Designing a minibinder for a Streptomyces SH3 domain

A tryptophan on a loop, in the company of several tyrosines, marks the binding site on this target, an SH3 domain-containing protein from Streptomyces. The binder is a helical protein of 93 residues. All structures here are models, so every effect on binding is a prediction rather than a measurement.

Target sequence: MSHKLARRAASVALSAGLLAGGSIALAAPASAVGSSACTSSKVYAHGHYANSAPARVANGQSLKFRAGPGKGYTAKGLLTPWTHFYATCSAKNYSWSYGKVTSGVHKGEWGWVYSWGTTLGLPG

Starting binder: MTKKELDEQLEKIFKIADEMRKKLFESAKKLGLTEEEIERFVAEMSFAQGFLVEEMNDDEIPEEEVEEYKKKVDETYEKLVEKMKKQVEKNNQ

Predicted structure:
């Protein structure tokens, strides 16, 4: 076992930190981008521009919770209808909102949702 | 296109979108759909309208693209009204 662990440890050193919570600070999530990818400090909410807004996934379909602003970014998970989300800025002509999930299995996680699948895109 | 010009075009786009979602909401109420059904259809409208915005160039929205957007949104509205009518028929079975 220790000989296999040594070989795995050498191999795991190249991918180190998968089990220890993110490669010990030597590797950040490769596809994640934060608020620096926002092109507007505002979100579009209920027909108005706002500095931030509470929202939830609209009824009818789930949204992919993504590492960046666009369908080309890795999905970190799935937010089901009624999952709450607090949006703080946006990109892609307000079509992608950056913020924090505030309910459900992804509560506390930061990431990107398609704005128009949330209550941000509904009448106020 | 300057940022100011782009923002002006986005204002036109979002005004069209907001007015059409409100129109769909009112049509759904007149048809007697439940609040949950109304949100579902209005959200489908929002999703579709937003997809059209996402496809636009990030740096430039010429006036003819605003006009094409309005046409596509009108068509989406009509399709969703037909879906809502079918839902009403289903609810009455």
């Amino acid at each position: 076992m220790s000989h296999k662990l040594a070989r795995r440890a050498a191999s795991v050193a190249l991918s180190a930190g998968l089990l220890a919570g993110g490669s010990i600070a030597l590797a950040a999530p490769a596809s994640a981008v934060g608020s620096s990818a926002c092109t507007s400090s505002k979100v579009y909410a209920h027909g108005h521009y706002a500095n931030s807004a509470p929202a939830r996934v609209a009824n009818g379909q789930s949204l992919k919770f993504r590492a960046g602003p666009g369908k080309g970014y890795t999905a970190k998970g799935l937010l089901t209808p009624w999952t709450h989300f607090y949006a703080t800025c946006s990109a892609k002509n307000y079509s992608w909102s950056y913020g924090k999930v505030t309910s459900g299995v992804h509560k506390g996680e930061w990431g990107w949702v398609y704005s128009w699948g949330t209550t941000l895109g509904l009448p106020g | 296109m300057t940022k100011k010009e782009l923002d002006e075009q986005l204002e036109k786009i979002f005004k069209i979108a907001d007015e059409m979602r409100k129109k769909l909401f009112e049509s759904a109420k007149k048809l007697g759909l439940t609040e949950e059904e109304i949100e579902r259809f209005v959200a489908e409208m929002s999703f579709a309208q937003g997809f059209l915005v996402e496809e636009m160039n990030d740096d430039e929205i010429p006036e003819e693209e605003v006009e094409e957007y309005k046409k596509k949104v009108d068509e989406t509205y009509e399709k969703l009204v037909e879906k809502m009518k079918k839902q009403v028929e289903k609810n009455n079975q």

That tryptophan is the target's Trp116, and the binder's first two helices lie against the surface around it. Each step mutates the baseline, meaning the best binder so far.

1. Q: What happens with E39I, S46N, V53A and E54H, all in helix 2? Glu39 forms a salt bridge with target Arg56, Ser46 hydrogen-bonds to the target backbone at Trp116 and Gly121, Val53 grazes target Asn93 and Ser95, and Glu54 hydrogen-bonds to target Trp96. A: The variant ranks far worse and is dropped. The model cannot place it reliably. Disturbing several polar anchors at once may be responsible, but no single mutation can be blamed.

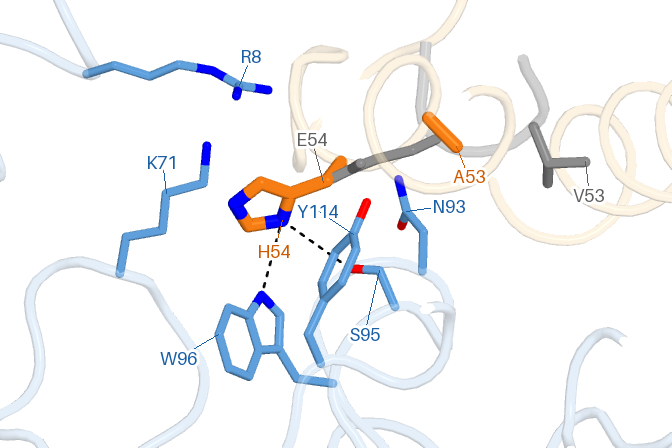
E54H and V53A near target Asn93, Ser95, Trp96 and Tyr114, with old side chains gray, new ones orange and target residues blue. Throughout, dashed lines are the polar contacts of just the one model drawn; the discussion ignores those that don't recur across predictions.

2. Q: How does E54D fare alone? Glu54 rests against target Ser95 and Trp96, hydrogen-bonding to the latter. A: It is predicted to be neutral, and the baseline stays. Asp54 keeps the bond to Trp96 and packs on target Ser95 and Tyr114, so a shorter carboxylate apparently does the same job.

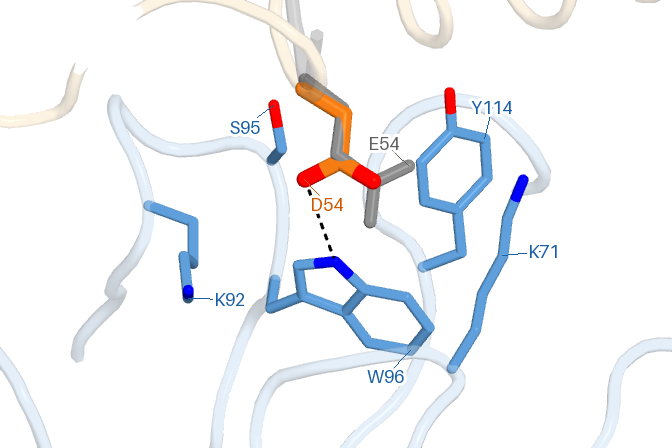
E54D beside target Ser95, Trp96 and Tyr114.

3. Q: What do L6N and E11F do in helix 1? Leu6 only brushes target Asn93, while Glu11 hydrogen-bonds to target Tyr49. A: Computed binding goes up sharply, and both mutations enter the baseline. Asn6 remains peripheral. Phe11 packs on target Tyr44 and Tyr49, and its backbone hydrogen-bonds to Tyr49. Covering those rings with a nonpolar side chain is the likeliest gain, although the mutations are not tested separately.

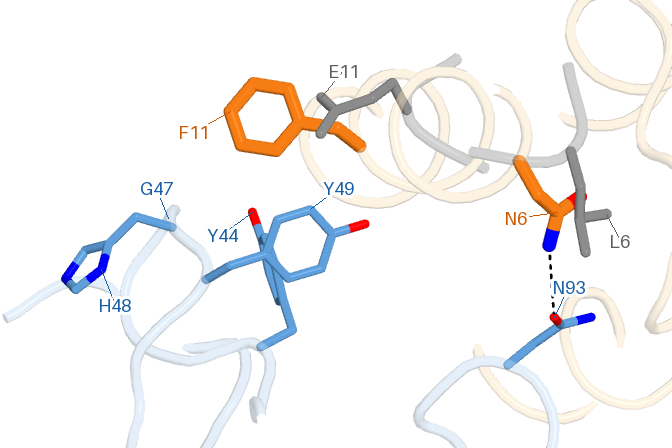
E11F and L6N with target Tyr44, Tyr49 and Asn93.

4. Q: What follows from F11L with D58R? Phe11 lies on target Tyr44 and Tyr49, and loop residue Asp58 skims target Lys92 and Asn93. A: The pair ranks about the same and is not kept. Leu11 preserves the tyrosine contacts, and Arg58 hydrogen-bonds to the backbone of target Thr39. Unless the effects cancel, position 11 seems to need nonpolar bulk more than a ring.

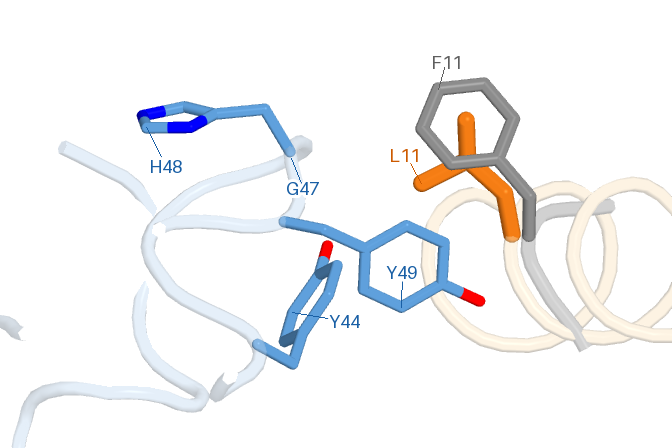
F11L next to target Tyr44 and Tyr49.

5. Q: How does the binder respond to K3Q? Lys3, near the start of helix 1, packs against target Ser40. A: The mutation is predicted to be strongly deleterious, so Lys3 stays. Gln3 makes only glancing contact with target Thr39, Ser40 and Tyr94. Farther away, binder Asp18 stops packing on target Tyr44. Lysine's reach or charge may help seat the helix.

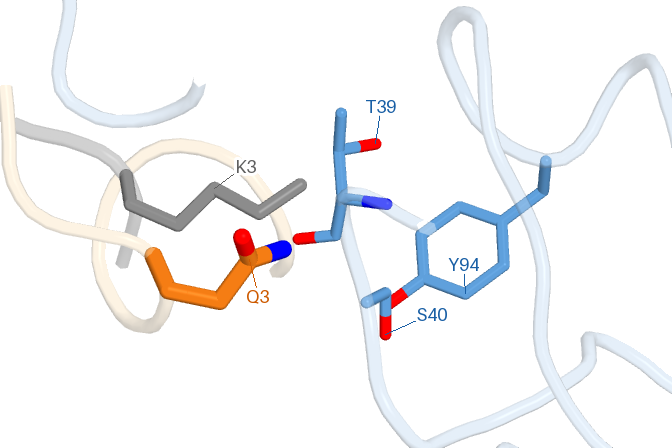
K3Q near target Thr39, Ser40 and Tyr94.

6. Q: What comes of K30E, T34S, F47L and T76I? Phe47 in helix 2 packs on target Gln61, Leu63, Tyr114 and Gly117; the other residues have no lasting contact with the target. A: The set ranks better and becomes the baseline. Leu47 packs only on Tyr114, and binder Glu54 now packs on and hydrogen-bonds to that tyrosine. A smaller residue may let the helix settle differently, but the remote mutations could also contribute.

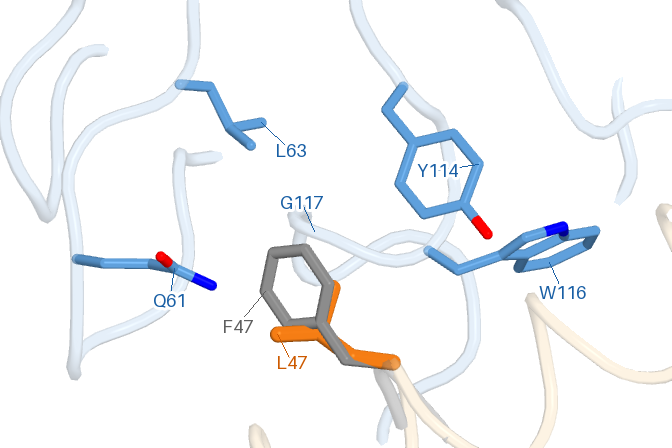
F47L among target Gln61, Leu63, Tyr114 and Gly117.

7. Q: What is the effect of F51E? Phe51 in helix 2 has only marginal contact with target Tyr114. A: This mutation is computed to be favorable and is carried forward. The backbone of Glu51 hydrogen-bonds to Tyr114. The phenyl ring was doing little, and a polar residue probably suits this edge of the interface better.

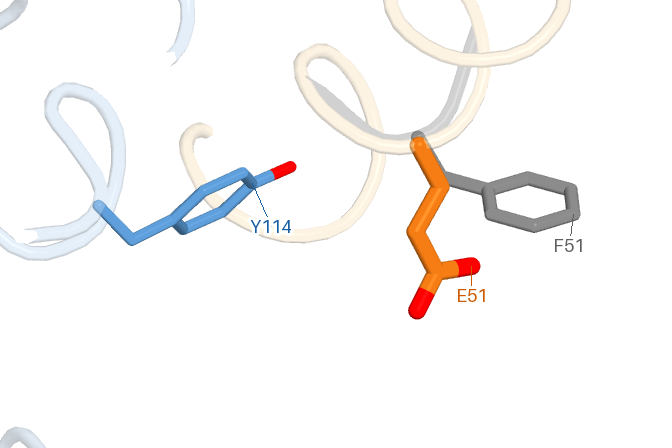
F51E beside target Tyr114.

8. Q: How do D7S, E39M, V42T and G50A fare together? Asp7 in helix 1 hydrogen-bonds to target Tyr49 and Tyr94. In helix 2, Glu39 engages target Asn59 and Trp82, Val42 packs on target Pro123, and the Gly50 backbone bonds to target Tyr114. A: Computed binding goes down steeply, and the baseline holds. No dependable pose emerges. Lost polar bonds, a hydroxyl against proline or crowding at position 50 could each be the cause.

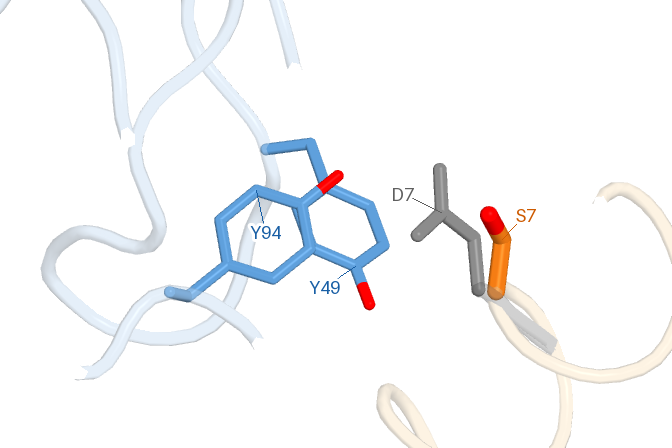
D7S near target Tyr49 and Tyr94, with the variant overlaid on the baseline's pose.

9. Q: What about F14Y with E51D? Phe14 in helix 1 nestles among target Tyr44, Tyr49, Tyr94 and Trp116, and the Glu51 backbone bonds to target Tyr114. A: The pair is predicted to be very harmful and is discarded. Tyr14 hydrogen-bonds to the backbone of target Asn93 and still touches Trp116, but no longer packs on the tyrosines. Asp51 keeps the backbone bond and adds a side-chain bond to Tyr114. Suspicion falls on the new hydroxyl at 14, which may pull the ring out of place.

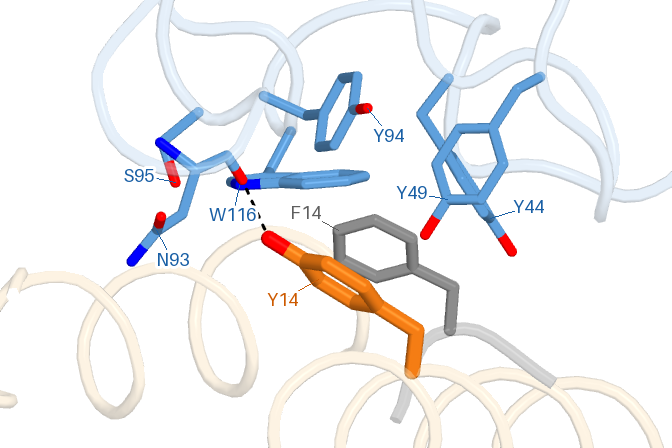
F14Y among target Tyr44, Tyr49, Asn93, Tyr94 and Trp116.

10. Q: And F14I alone, replacing the same ring amid the target's tyrosines and Trp116? A: It ranks much worse, so Phe14 remains. Ile14 reaches target Tyr44 and Tyr94 but misses Tyr49 and Trp116, and binder residues 3, 6 and 7 lose contacts too. Being nonpolar is apparently not enough; the pocket seems to fit a flat, unsubstituted ring.

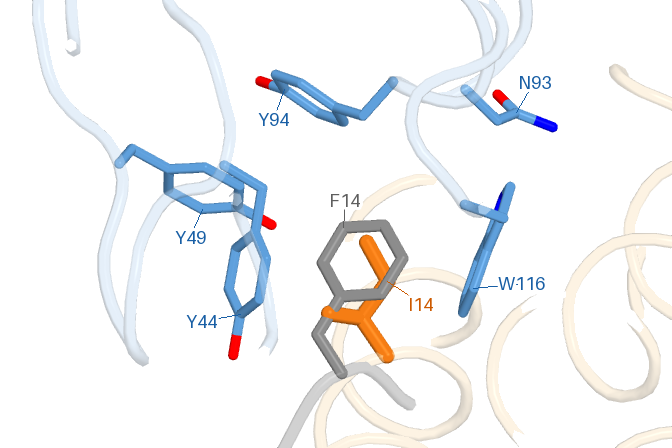
F14I with target Tyr44, Tyr49, Tyr94 and Trp116.

11. Q: What does D18Q do? Asp18 in helix 1 packs on and hydrogen-bonds to target Tyr44. A: Computed binding goes down a long way, and the mutation is left behind. Gln18 merely skirts target Tyr44, Gly47 and Pro123, without the hydrogen bond. A short carboxylate is probably a better partner for the tyrosine hydroxyl than a longer, neutral amide.

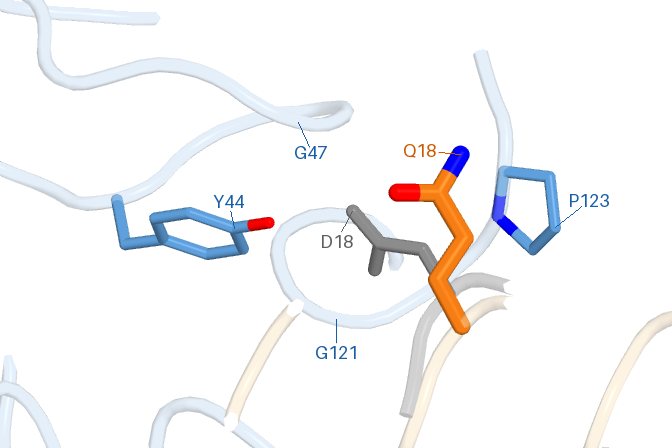
D18Q near target Tyr44, Gly47 and Pro123.

12. Q: Where do L10H, F11M, R21A and R40T lead? In helix 1, Leu10 packs on target Asn93 and Tyr94, Phe11 covers target Tyr44 and Tyr49, and Arg21 bonds to the backbone of target Gly121. Arg40 in helix 2 grazes target Asn59 and Gly60. A: The set is computed to be highly unfavorable and is not adopted. Its position on the target is too uncertain to read contacts from. Polarity at 10 and the loss of arginine's reach at 21 are plausible but unproven causes.

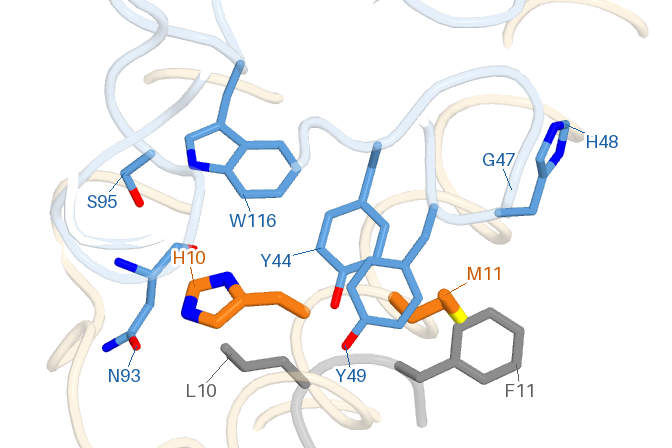
F11M and L10H with target Tyr44, Tyr49, Asn93 and Trp116.

13. Q: What results from D7S, D18E, D58E and I61F? Asp7 engages target Tyr49 and Tyr94, Asp18 bonds to target Tyr44, and loop residues Asp58 and Ile61 lightly touch the target around Asn93. A: The variant ranks far worse, leaving the baseline unchanged. Glu18 keeps Tyr44 and adds a bond to the backbone of target Gly47, while Glu58 and Phe61 both pack on Asn93. Ser7, however, retains only its backbone bond to Tyr49. Losing Tyr94 may outweigh the additions; D7S also features in step 8, though never alone.

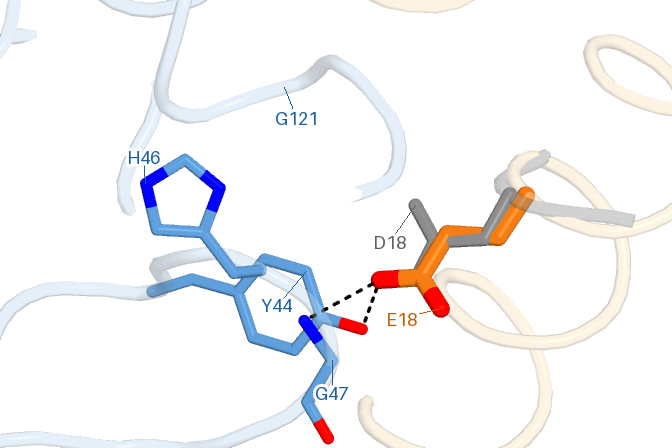
D18E beside target Tyr44 and Gly47.

14. Q: How does V42L compare? Valine here, in helix 2, packs on target Pro123. A: The mutation is predicted to be deleterious, and Val42 is retained. Leu42 loses the proline and only brushes target Leu122. Valine's compact shape probably fits this spot better.

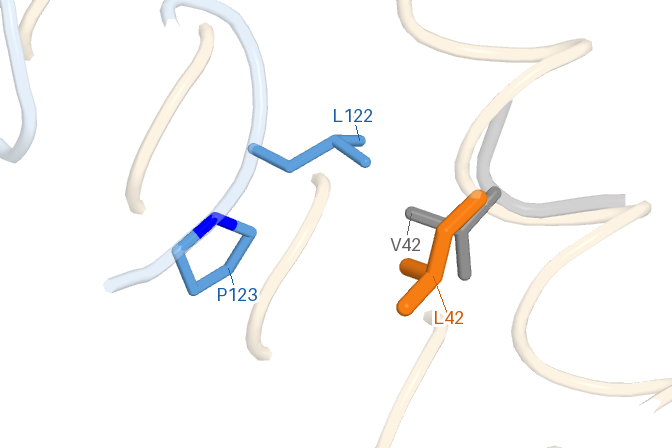
V42L near target Leu122 and Pro123.

15. Q: What changes with L10M and E67K? Leu10 lies against target Asn93 and Tyr94, while Glu67 in helix 3 has no persistent target contact. A: The pair is predicted to be helpful and joins the baseline. Met10 keeps the same partners, and Lys67 stays out of the interface. Elsewhere, binder Glu51 gains a salt bridge with target Lys71, and binder Asp58 packs on target Lys92. A subtle shift in pose may be behind this, but the contacts do not reveal which mutation matters.

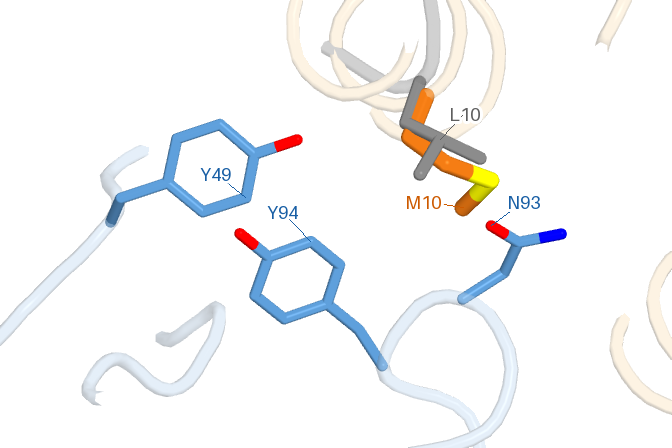
L10M with target Tyr49, Asn93 and Tyr94.

16. Q: What happens with M10I and E51D? Met10 packs on target Asn93 and Tyr94, and Glu51 pairs with target Lys71 while its backbone bonds to target Tyr114. A: The combination is predicted to be harmless but no improvement, so the baseline stands. Ile10 and Asp51 keep those contacts, and Asp51 adds a side-chain bond to Tyr114. This tolerance of E51D supports F14Y as the likelier problem in step 9.

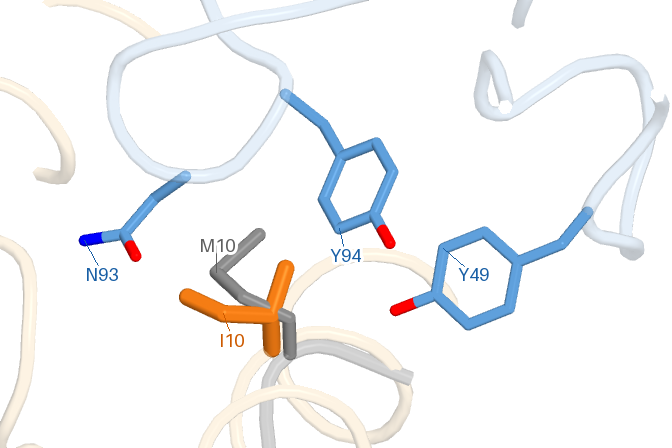
M10I with target Tyr49, Asn93 and Tyr94.

The best design overall comes from step 15. It carries L6N, L10M, E11F, K30E, T34S, F47L, F51E, E67K and T76I, ranks far better than the start, and has a confidently modeled interface.

Final binder: MTKKENDEQMFKIFKIADEMRKKLFESAKELGLSEEEIERFVAEMSLAQGELVEEMNDDEIPEEEVKEYKKKVDEIYEKLVEKMKKQVEKNNQ

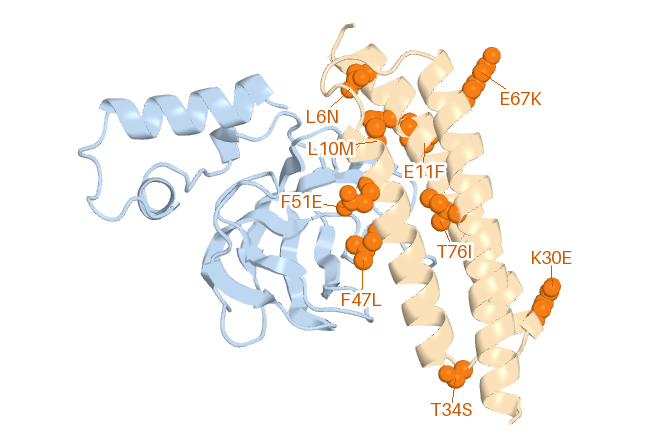
The final complex, with the target pale blue, the binder pale orange and side chains that differ from the start shown as orange spheres.

What does this target want? On helix 1, the predictions favor nonpolar side chains against the target's aromatic cluster: phenylalanine at 14 among Tyr44, Tyr49, Tyr94 and Trp116, phenylalanine or leucine at 11, and methionine or a similar aliphatic residue at 10. Charged binder residues frame this patch. Lys3 and Asp18 have support from single mutations, while the case for Asp7 and Arg21 rests on combined changes.

On helix 2, the predictions favor valine at 42 against target Pro123 and acidic residues at 51 and 54, near target Lys71 and Trp96, where either length appears acceptable. Binder Ser46, Leu47 and Gly50 line the target's Tyr114 and Trp116, though none is tested alone.

The models argue against isoleucine and probably tyrosine at 14, glutamine at 3 or 18, leucine at 42, and changing several polar anchors at once. Added contacts around the rim do not seem to make up for disturbing the packing on the target's tyrosines.